Q: The target is a membrane protein from Bacteroidota, possibly just one domain of it: MKTQDPIKTIMTAQVYTVQEDGDLHEVIHMFKKHKIRHVPVLKGKQLVGMISRTDINRLSFGALFENQQGTDETVLEMLSINEVMTSKIKVAQATQSIHEVAHIFTTEKFHTLPVVEDGNLVGIVSTTDVILYFLGKP

The starting binder is a nanobody, numbered sequentially along its chain: DVQLVESGGGLVQPGGSLRLSCAASESSIAPYAIAWYRQGPGEQRELVAVINSKGRILYADSVKGRFTISRDNAKNMVYLLMSNLRPEDTAVYYCNRLLRPPWGQGTQVTVSS

A model of the two together, with the target as the first chain:
């Protein structure tokens, strides 16, 4: 069992990202196209947040209850990613062990972490990645 | 995280005016869109107005031309000026960062003669 291995050995290194001043439709498109639920948000190269399907669904859920067709599209067009995203996020360091990151997932309510190295986003890791590792499926 | 507290509600006659305030604390509202919502008795909460971080504004059709949302980032405040009030504007008014829990207590506006 190599749980002392760094998290970067199991992370997804090719990460789809968006810029904080970007359009929410870009995020919705990425969720559909790449079948992902979380996208790291950058300002230039700096990680500044995460935007999730839950963040987007919160806006759509309100519209469904209030039956405000058309208004939802206008609201989405007036908002930028930084206005909707979660800006206080926890990160994993690329050199942290798989065991340390697994522990974080057991004590926190999120299931996905951006991975940084030397202050730069280098990947994303999920509880699924950790589970697959323990099942012997790298 | 930003905390928002509503105030300025009260009893007003039809055709009257009232200014609601949304006071923010803990952190700045500057990067965020802030919205006013209202909920009448037995009704669902509905969007009234939104002002984004750059000052762009959206109003619900029911209040266009009568209500004005504004923000003062230096004072960490958002306002809703309500003019030409009607009995159907009677509701608890909430300000919130785009439907994000927790909701404040709101401020009651009652339009009655």
């Amino acid at each position: 069992m190599k749980t002392q291995d760094p998290i970067k050995t199991i992370m997804t290194a090719q990460v789809y990202t968006v810029q904080e001043d970007g359009d929410l439709h870009e995020v919705i498109h990425m969720f559909k196209k790449h079948k992902i639920r979380h996208v790291p948000v950058l300002k230039g190269k700096q990680l500044v947040g995460m935007i999730s399907r839950t963040d987007i669904n919160r806006l759509s859920f309100g519209a469904l209850f209030e039956n405000q067709q058309g208004t939802d599209e206008t609201v989405l067009e007036m908002l930028s990613i930084n206005e909707v995203m979660t800006s206080k996020i926890k990160v994993a360091q690329a050199t942290q062990s798989i065991h340390e990151v697994a522990h974080i997932f057991t004590t926190e309510k999120f299931h996905t972490l951006p991975v940084v190295e030397d202050g730069n986003l280098v990947g994303i890791v999920s509880t699924t990645d950790v589970i697959l590792y323990f099942l012997g499926k790298p | 995280d930003v905390q928002l507290v509503e105030s300025g509600g009260g009893l007003v006659q039809p055709g009257g005016s009232l200014r609601l305030s949304c006071a923010a604390s803990e952190s700045s509202i500057a990067p965020y869109a802030i919205a006013w919502y209202r909920q009448g008795p037995g009704e669902q909460r509905e969007l009234v107005a939104v002002i984004n971080s750059k000052g762009r504004i959206l109003y619900a059709d029911s209040v266009k031309g009568r209500f004005t949302i504004s923000r003062d980032n230096a004072k960490n405040m958002v306002y809703l000026l309500m003019s030409n009030l009607r009995p159907e504007d009677t509701a608890v008014y909430y300000c919130n960062r785009l439907l994000r829990p927790p909701w404040g207590q709101g401020t009651q506006v009652t339009v009655s003669s």

A: All structures and binding effects here are computed predictions, not measurements.

Q: Are the binder substitutions Ala33 to Leu and Ile57 to Val tolerated without loss of affinity?

A: No, predicted affinity drops. In CDR1, Leu33 reaches target Met78 and Glu83, which alanine hardly contacts, while position 57 in CDR2 stays peripheral. The binder shifts, and its Leu98 loses target Leu79, so the added bulk may displace it.

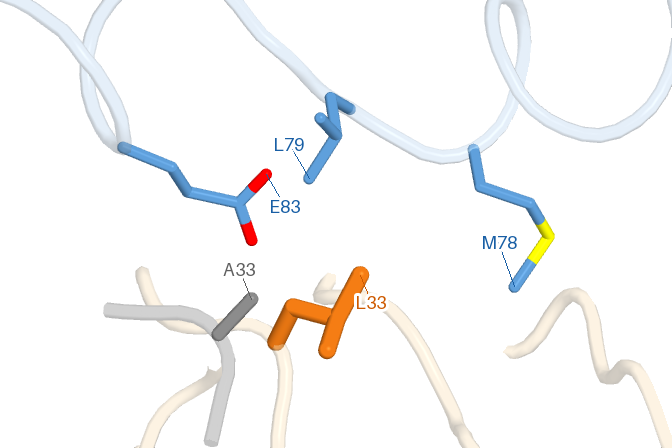
Ala33 to Leu near target Met78, Leu79 and Glu83, with the old side chain gray, the new one orange and target residues blue. The close-ups each come from a single predicted structure, whose polar contacts are dashed; a bond that most other predictions lack is treated as absent in the text.

Q: Would I regret ordering Pro31 to Leu with Leu98 to Met?

A: Not really; predicted binding is about unchanged. Leu31 finds target Glu20 and Asn82, and Met98 in CDR3 keeps target Leu79 while adding Met78. The binder shifts without benefit, so the starting design remains the parent.

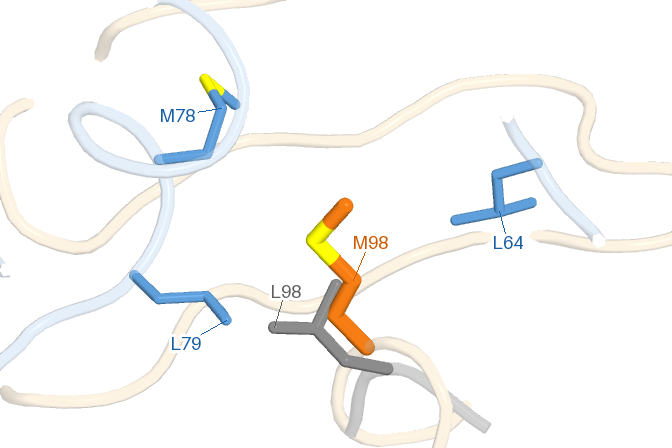
Leu98 to Met near target Met78 and Leu79, with the old binder overlaid on the new placement.

Q: How does Ser53 to Tyr with Leu98 to Glu look for binding?

A: Very poor; predicted binding deteriorates sharply, with no reliable placement. In the parent, Ser53 hydrogen-bonds to target Glu83 and Leu98 rests against target Leu79. Crowding the first site or putting charge on the greasy second could each be responsible.

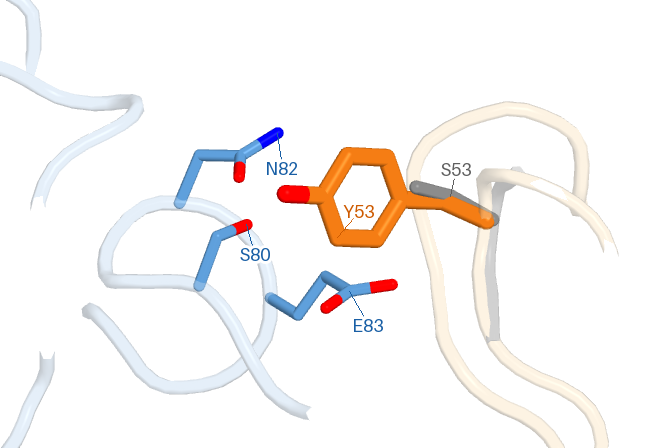
Ser53 to Tyr near target Asn82 and Glu83, overlaid on the parent's placement.

Q: Is binding worse or better with Tyr59 to Phe and Leu99 to Gln?

A: Better, by prediction, and this becomes the parent. Leu99 only grazes target Arg58, whereas the glutamine amide hydrogen-bonds to its backbone, and the side chain lies against Arg58 and Phe61 of the target. Binder Arg100 also gains a bond to the target's Met85 backbone. Position 59 makes no lasting contact either way, so Gln99 is the likelier, though untested, cause.

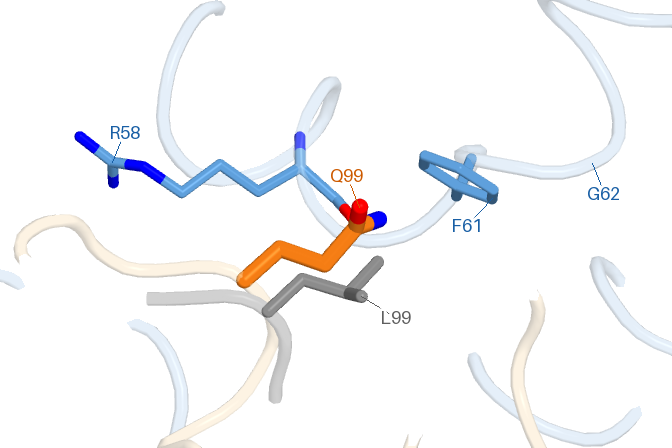
Leu99 to Gln near target Arg58 and Phe61.

Q: Does the binder bind better with Leu98 to Ile and Arg100 to Met?

A: No, it is predicted to bind worse, and it shifts. Ile98 keeps target Leu79 but loses Leu59. Methionine cannot reproduce Arg100's salt bridge to target Asp55 or its hydrogen bonds to the Val84 and Met85 backbone, which probably matters.

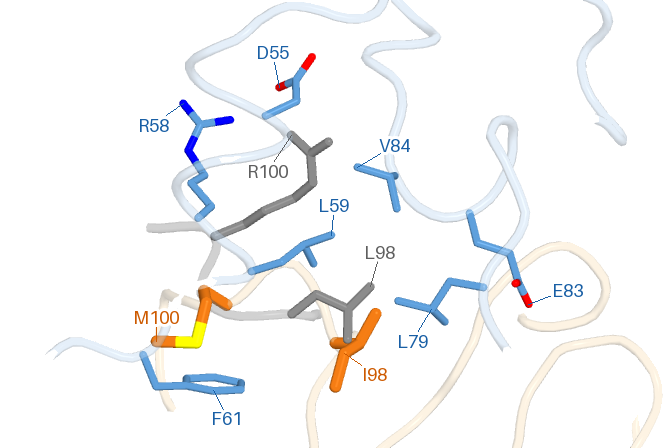
Leu98 to Ile and Arg100 to Met near target Asp55, Leu59, Leu79 and Val84.

Q: Can it take Arg97 to Trp and Leu98 to Phe without losing affinity?

A: No, modelled affinity falls. Arg97 hydrogen-bonds to the target's Met85 backbone, while tryptophan finds no stable contact. Phe98 adds target Val75 to Leu59 and Leu79, but binder Arg100 loses its salt bridge. The extra hydrophobic contact apparently cannot offset the polar losses.

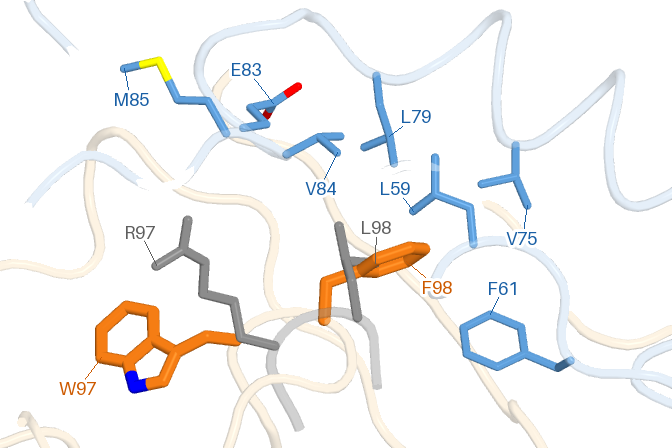
Arg97 to Trp and Leu98 to Phe near target Leu59, Val75, Leu79 and Met85.

Q: Is Gln99 to Gly with Arg100 to His an order I'd regret?

A: No, predicted binding improves, and both substitutions carry forward. Glycine gives up Gln99's contacts. His100 drops the salt bridge and the bond to target Met85, but keeps the Val84 backbone bond and settles against Thr86. Binder Arg97 gains backbone bonds to target Asn82 and Glu83. Removing a positive charge beside target Arg58 may help, as may glycine's flexibility.

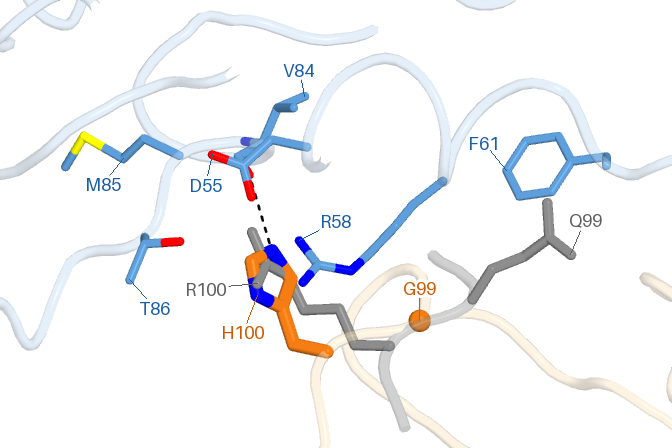
Gln99 to Gly and Arg100 to His near target Arg58, Val84 and Thr86.

Q: What is the outlook for Tyr32 to Gln with Leu58 to Arg?

A: Promising: computed binding improves, making this the parent. Position 32 stays marginal. In CDR2, Leu58 touches target Met78, whereas the longer arginine lies along target Phe61, Thr74 and Val75 and forms a salt bridge with Asp72. The binder's framework joins in too, with Tyr37, Leu47 and Ala60 meeting target Arg58, Leu59 and Phe61, respectively. That broader footprint plausibly outweighs small losses around target Asn82 and Glu83.

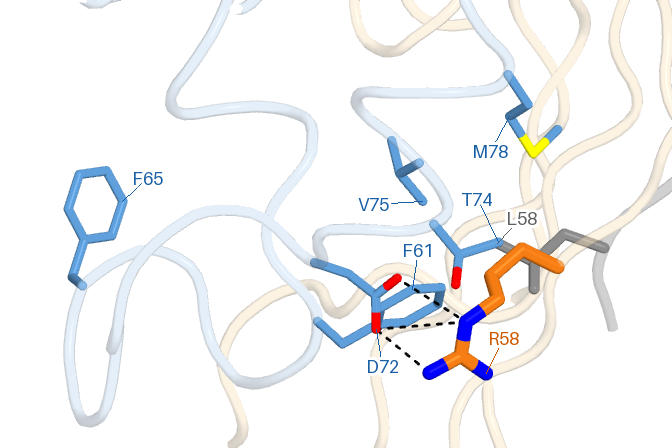
Leu58 to Arg near target Phe61, Asp72, Thr74 and Val75.

Q: Worse or better with Leu98 to Phe and His100 to Met?

A: Far worse, the prediction says. In this parent, Leu98 nestles among target Leu59, Leu79 and Val84, and His100 hydrogen-bonds to target Arg58 and the Val84 backbone. Phe98 keeps Leu79 but moves toward target Thr74, Val75 and Met78, while Met100 holds nothing steadily. Binder Tyr37 and Arg97 each lose a backbone bond, suggesting wider disruption.

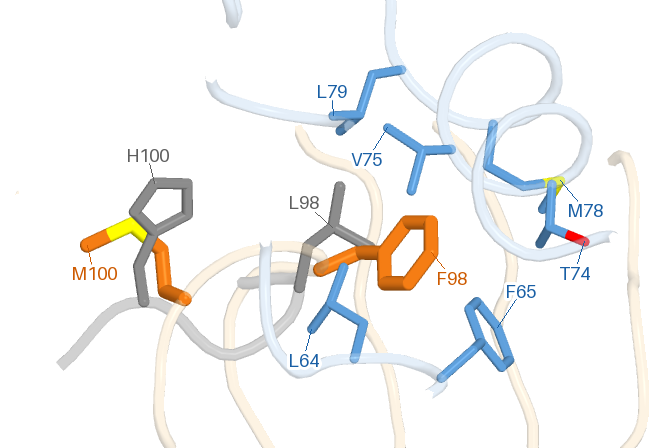
Leu98 to Phe and His100 to Met, with target Val75, Met78 and Leu79 and the old binder overlaid on the new placement.

Q: Do Leu98 to Gln and His100 to Trp make it bind better?

A: No, predicted binding is much worse, and no dependable complex emerges. Glutamine would put a polar group into Leu98's hydrophobic site, and tryptophan may be too large for His100's place beside target Val84 and Thr86.

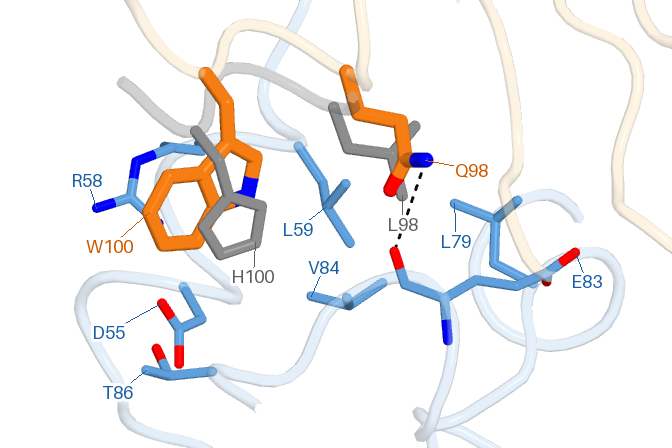
Leu98 to Gln and His100 to Trp near target Leu59, Leu79, Val84 and Thr86.

Q: Is affinity preserved with Gly99 to Asp and His100 to Val?

A: No, the predicted loss is large. Asp99 leans on target Arg58, which glycine only brushes, but forms no salt bridge. Valine's side chain cannot hydrogen-bond, and His100's contacts vanish, along with the backbone bonds made by binder Tyr37 and Arg97. Histidine may help brace its neighbors.

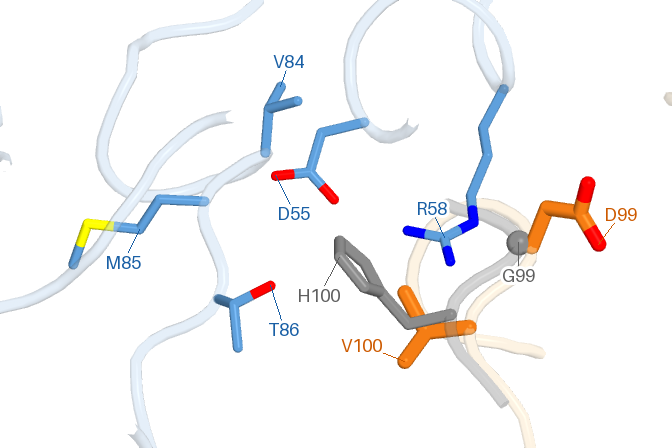
Gly99 to Asp and His100 to Val near target Arg58, Val84 and Thr86.

Q: Would I regret Gln32 to Tyr together with His100 to Arg?

A: Probably; predicted binding gets worse. Either residue at 32 only skims target Glu83. Arg100 makes more polar contacts than histidine, reaching target Asp55, Val84, Met85 and Thr86, but it replaces the hydrogen bond to target Arg58 with a close like charge. Repulsion is a reasonable explanation, although Tyr32 could contribute.

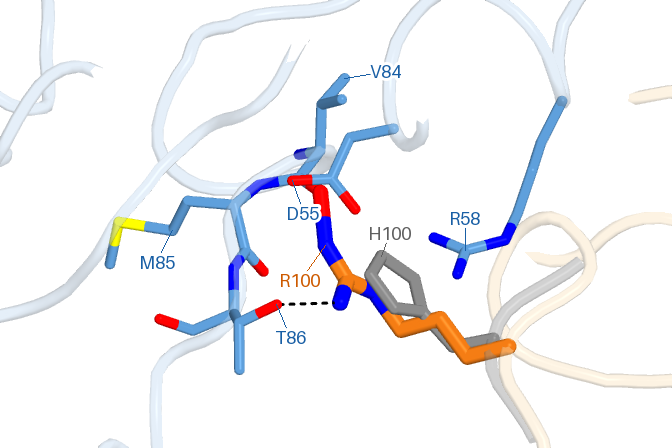
His100 to Arg near target Asp55, Arg58, Val84, Met85 and Thr86.

Q: How do Asn52 to Tyr and Arg97 to Tyr look?

A: Very poor; modelled binding deteriorates badly, and the binder's position becomes uncertain. Both original residues hydrogen-bond to the target's backbone, Asn52 at Met78 and Arg97 at Glu83 and Met85. Rigid rings probably cannot match that geometry.

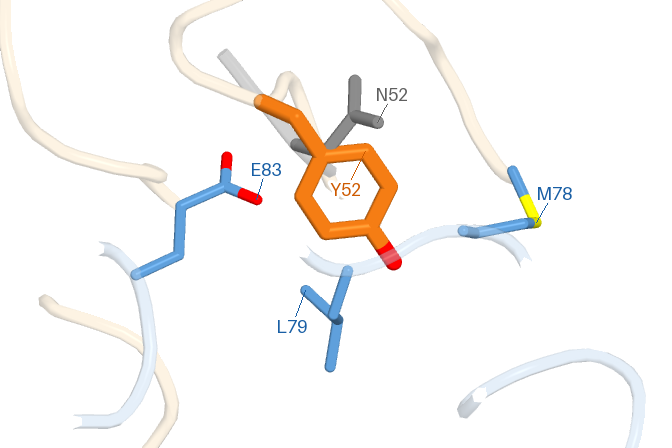
Asn52 to Tyr near target Met78, Leu79 and Glu83.

Q: Is binding worse or better with Ile51 to Pro and Ile57 to Arg?

A: Predicted to be far worse, with no trustworthy docking. Both isoleucines scarcely reach target Met78, so contacts do not explain this. Proline might distort the strand leading into CDR2.

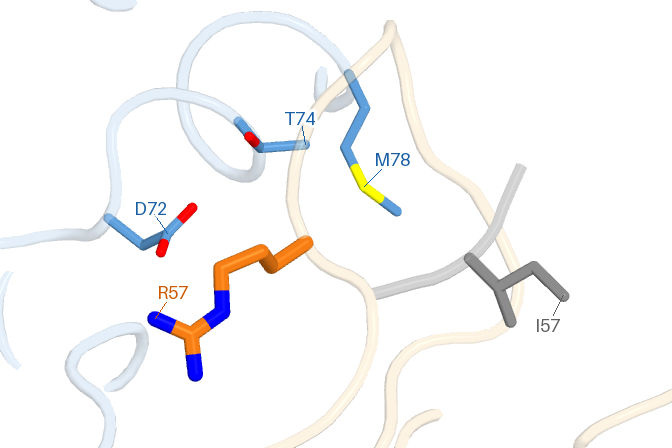
Ile57 to Arg near target Asp72, Thr74 and Met78, overlaid on the parent's placement.

Q: Does it bind better with Pro31 to His and Asn52 to Trp?

A: No, much worse in the prediction, which yields no convincing arrangement. Pro31 contributes little contact, whereas Asn52 both bonds to and rests on target Met78. As with tyrosine, a large ring at 52 is the suspect, though neither is tried alone.

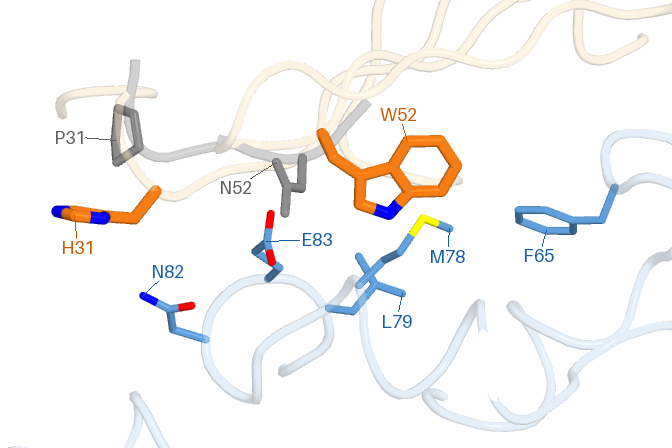
Pro31 to His and Asn52 to Trp near target Met78, Asn82 and Glu83.

Q: Are Ala33 to Asn and Val50 to His tolerated?

A: No, predicted affinity is reduced. Asn33 keeps alanine's contact with target Glu83 and adds a bond to its backbone, but His50 abandons valine's partner, target Met78, for Leu79 and Glu83. The binder docks differently, suggesting that the parent's fit needs small residues here.

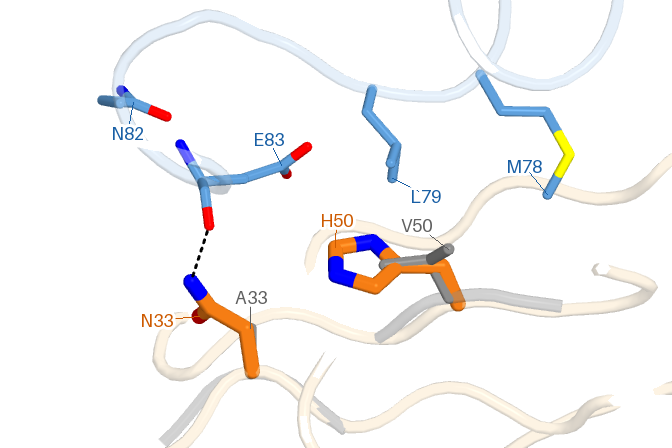
Ala33 to Asn and Val50 to His near target Met78, Leu79 and Glu83, with the old binder overlaid on the new placement.

Q: Would I regret ordering Ala33 to Tyr with Gly99 to Tyr?

A: Very likely; predicted binding is far worse, with no credible binding mode. Ala33 sits against target Glu83 and Gly99 lies near target Arg58, so one or both rings may simply lack room.

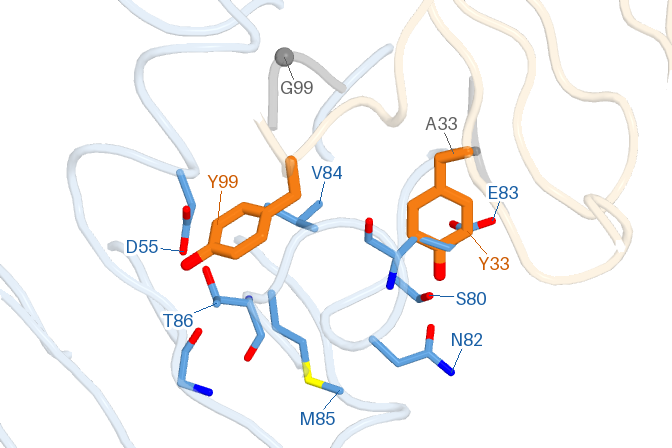
Ala33 to Tyr and Gly99 to Tyr, with target Asp55, Glu83 and Val84, overlaid on the parent's placement.

Q: Which design is best overall?

A: The one carrying Tyr32 to Gln, Leu58 to Arg, Tyr59 to Phe, Leu99 to Gly and Arg100 to His. It is predicted to bind far better than the start, with a confidently modelled interface: DVQLVESGGGLVQPGGSLRLSCAASESSIAPQAIAWYRQGPGEQRELVAVINSKGRIRFADSVKGRFTISRDNAKNMVYLLMSNLRPEDTAVYYCNRLGHPPWGQGTQVTVSS

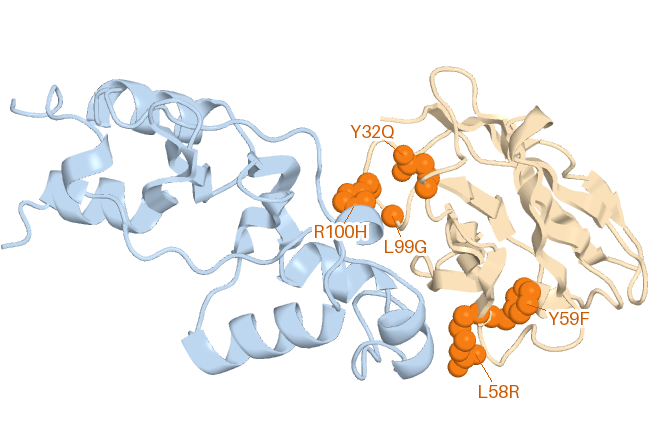
The whole final complex, with the target pale blue, the binder pale orange and side chains that differ from the start as orange spheres.

Q: What does this target want from a binder?

A: The predictions favor hydrophobic contact surrounded by hydrogen bonds to the target's backbone. Binder Leu98 fits among target Leu59, Leu79 and Val84, while binder Val50, Asn52 and Arg56 cover target Met78. The backbone bonds come from binder Tyr37, Asn52, Arg97 and His100, and binder Ser53 holds target Glu83.

They also favor a long, positive side chain at binder position 58, reaching target Asp72, with framework Leu47 and Ala60 against target Phe61. At binder position 100, beside target Arg58, a compact, largely neutral hydrogen-bonding residue appears best.

Because substitutions come in pairs, individual blame is inferred. Still, the predictions argue against enlarging binder positions 33, 50, 52 and 53, putting aromatics at 97, polar or aromatic residues at 98, or purely hydrophobic ones at 100. Extra contacts often fail to pay when the binder shifts or these hydrogen bonds are lost.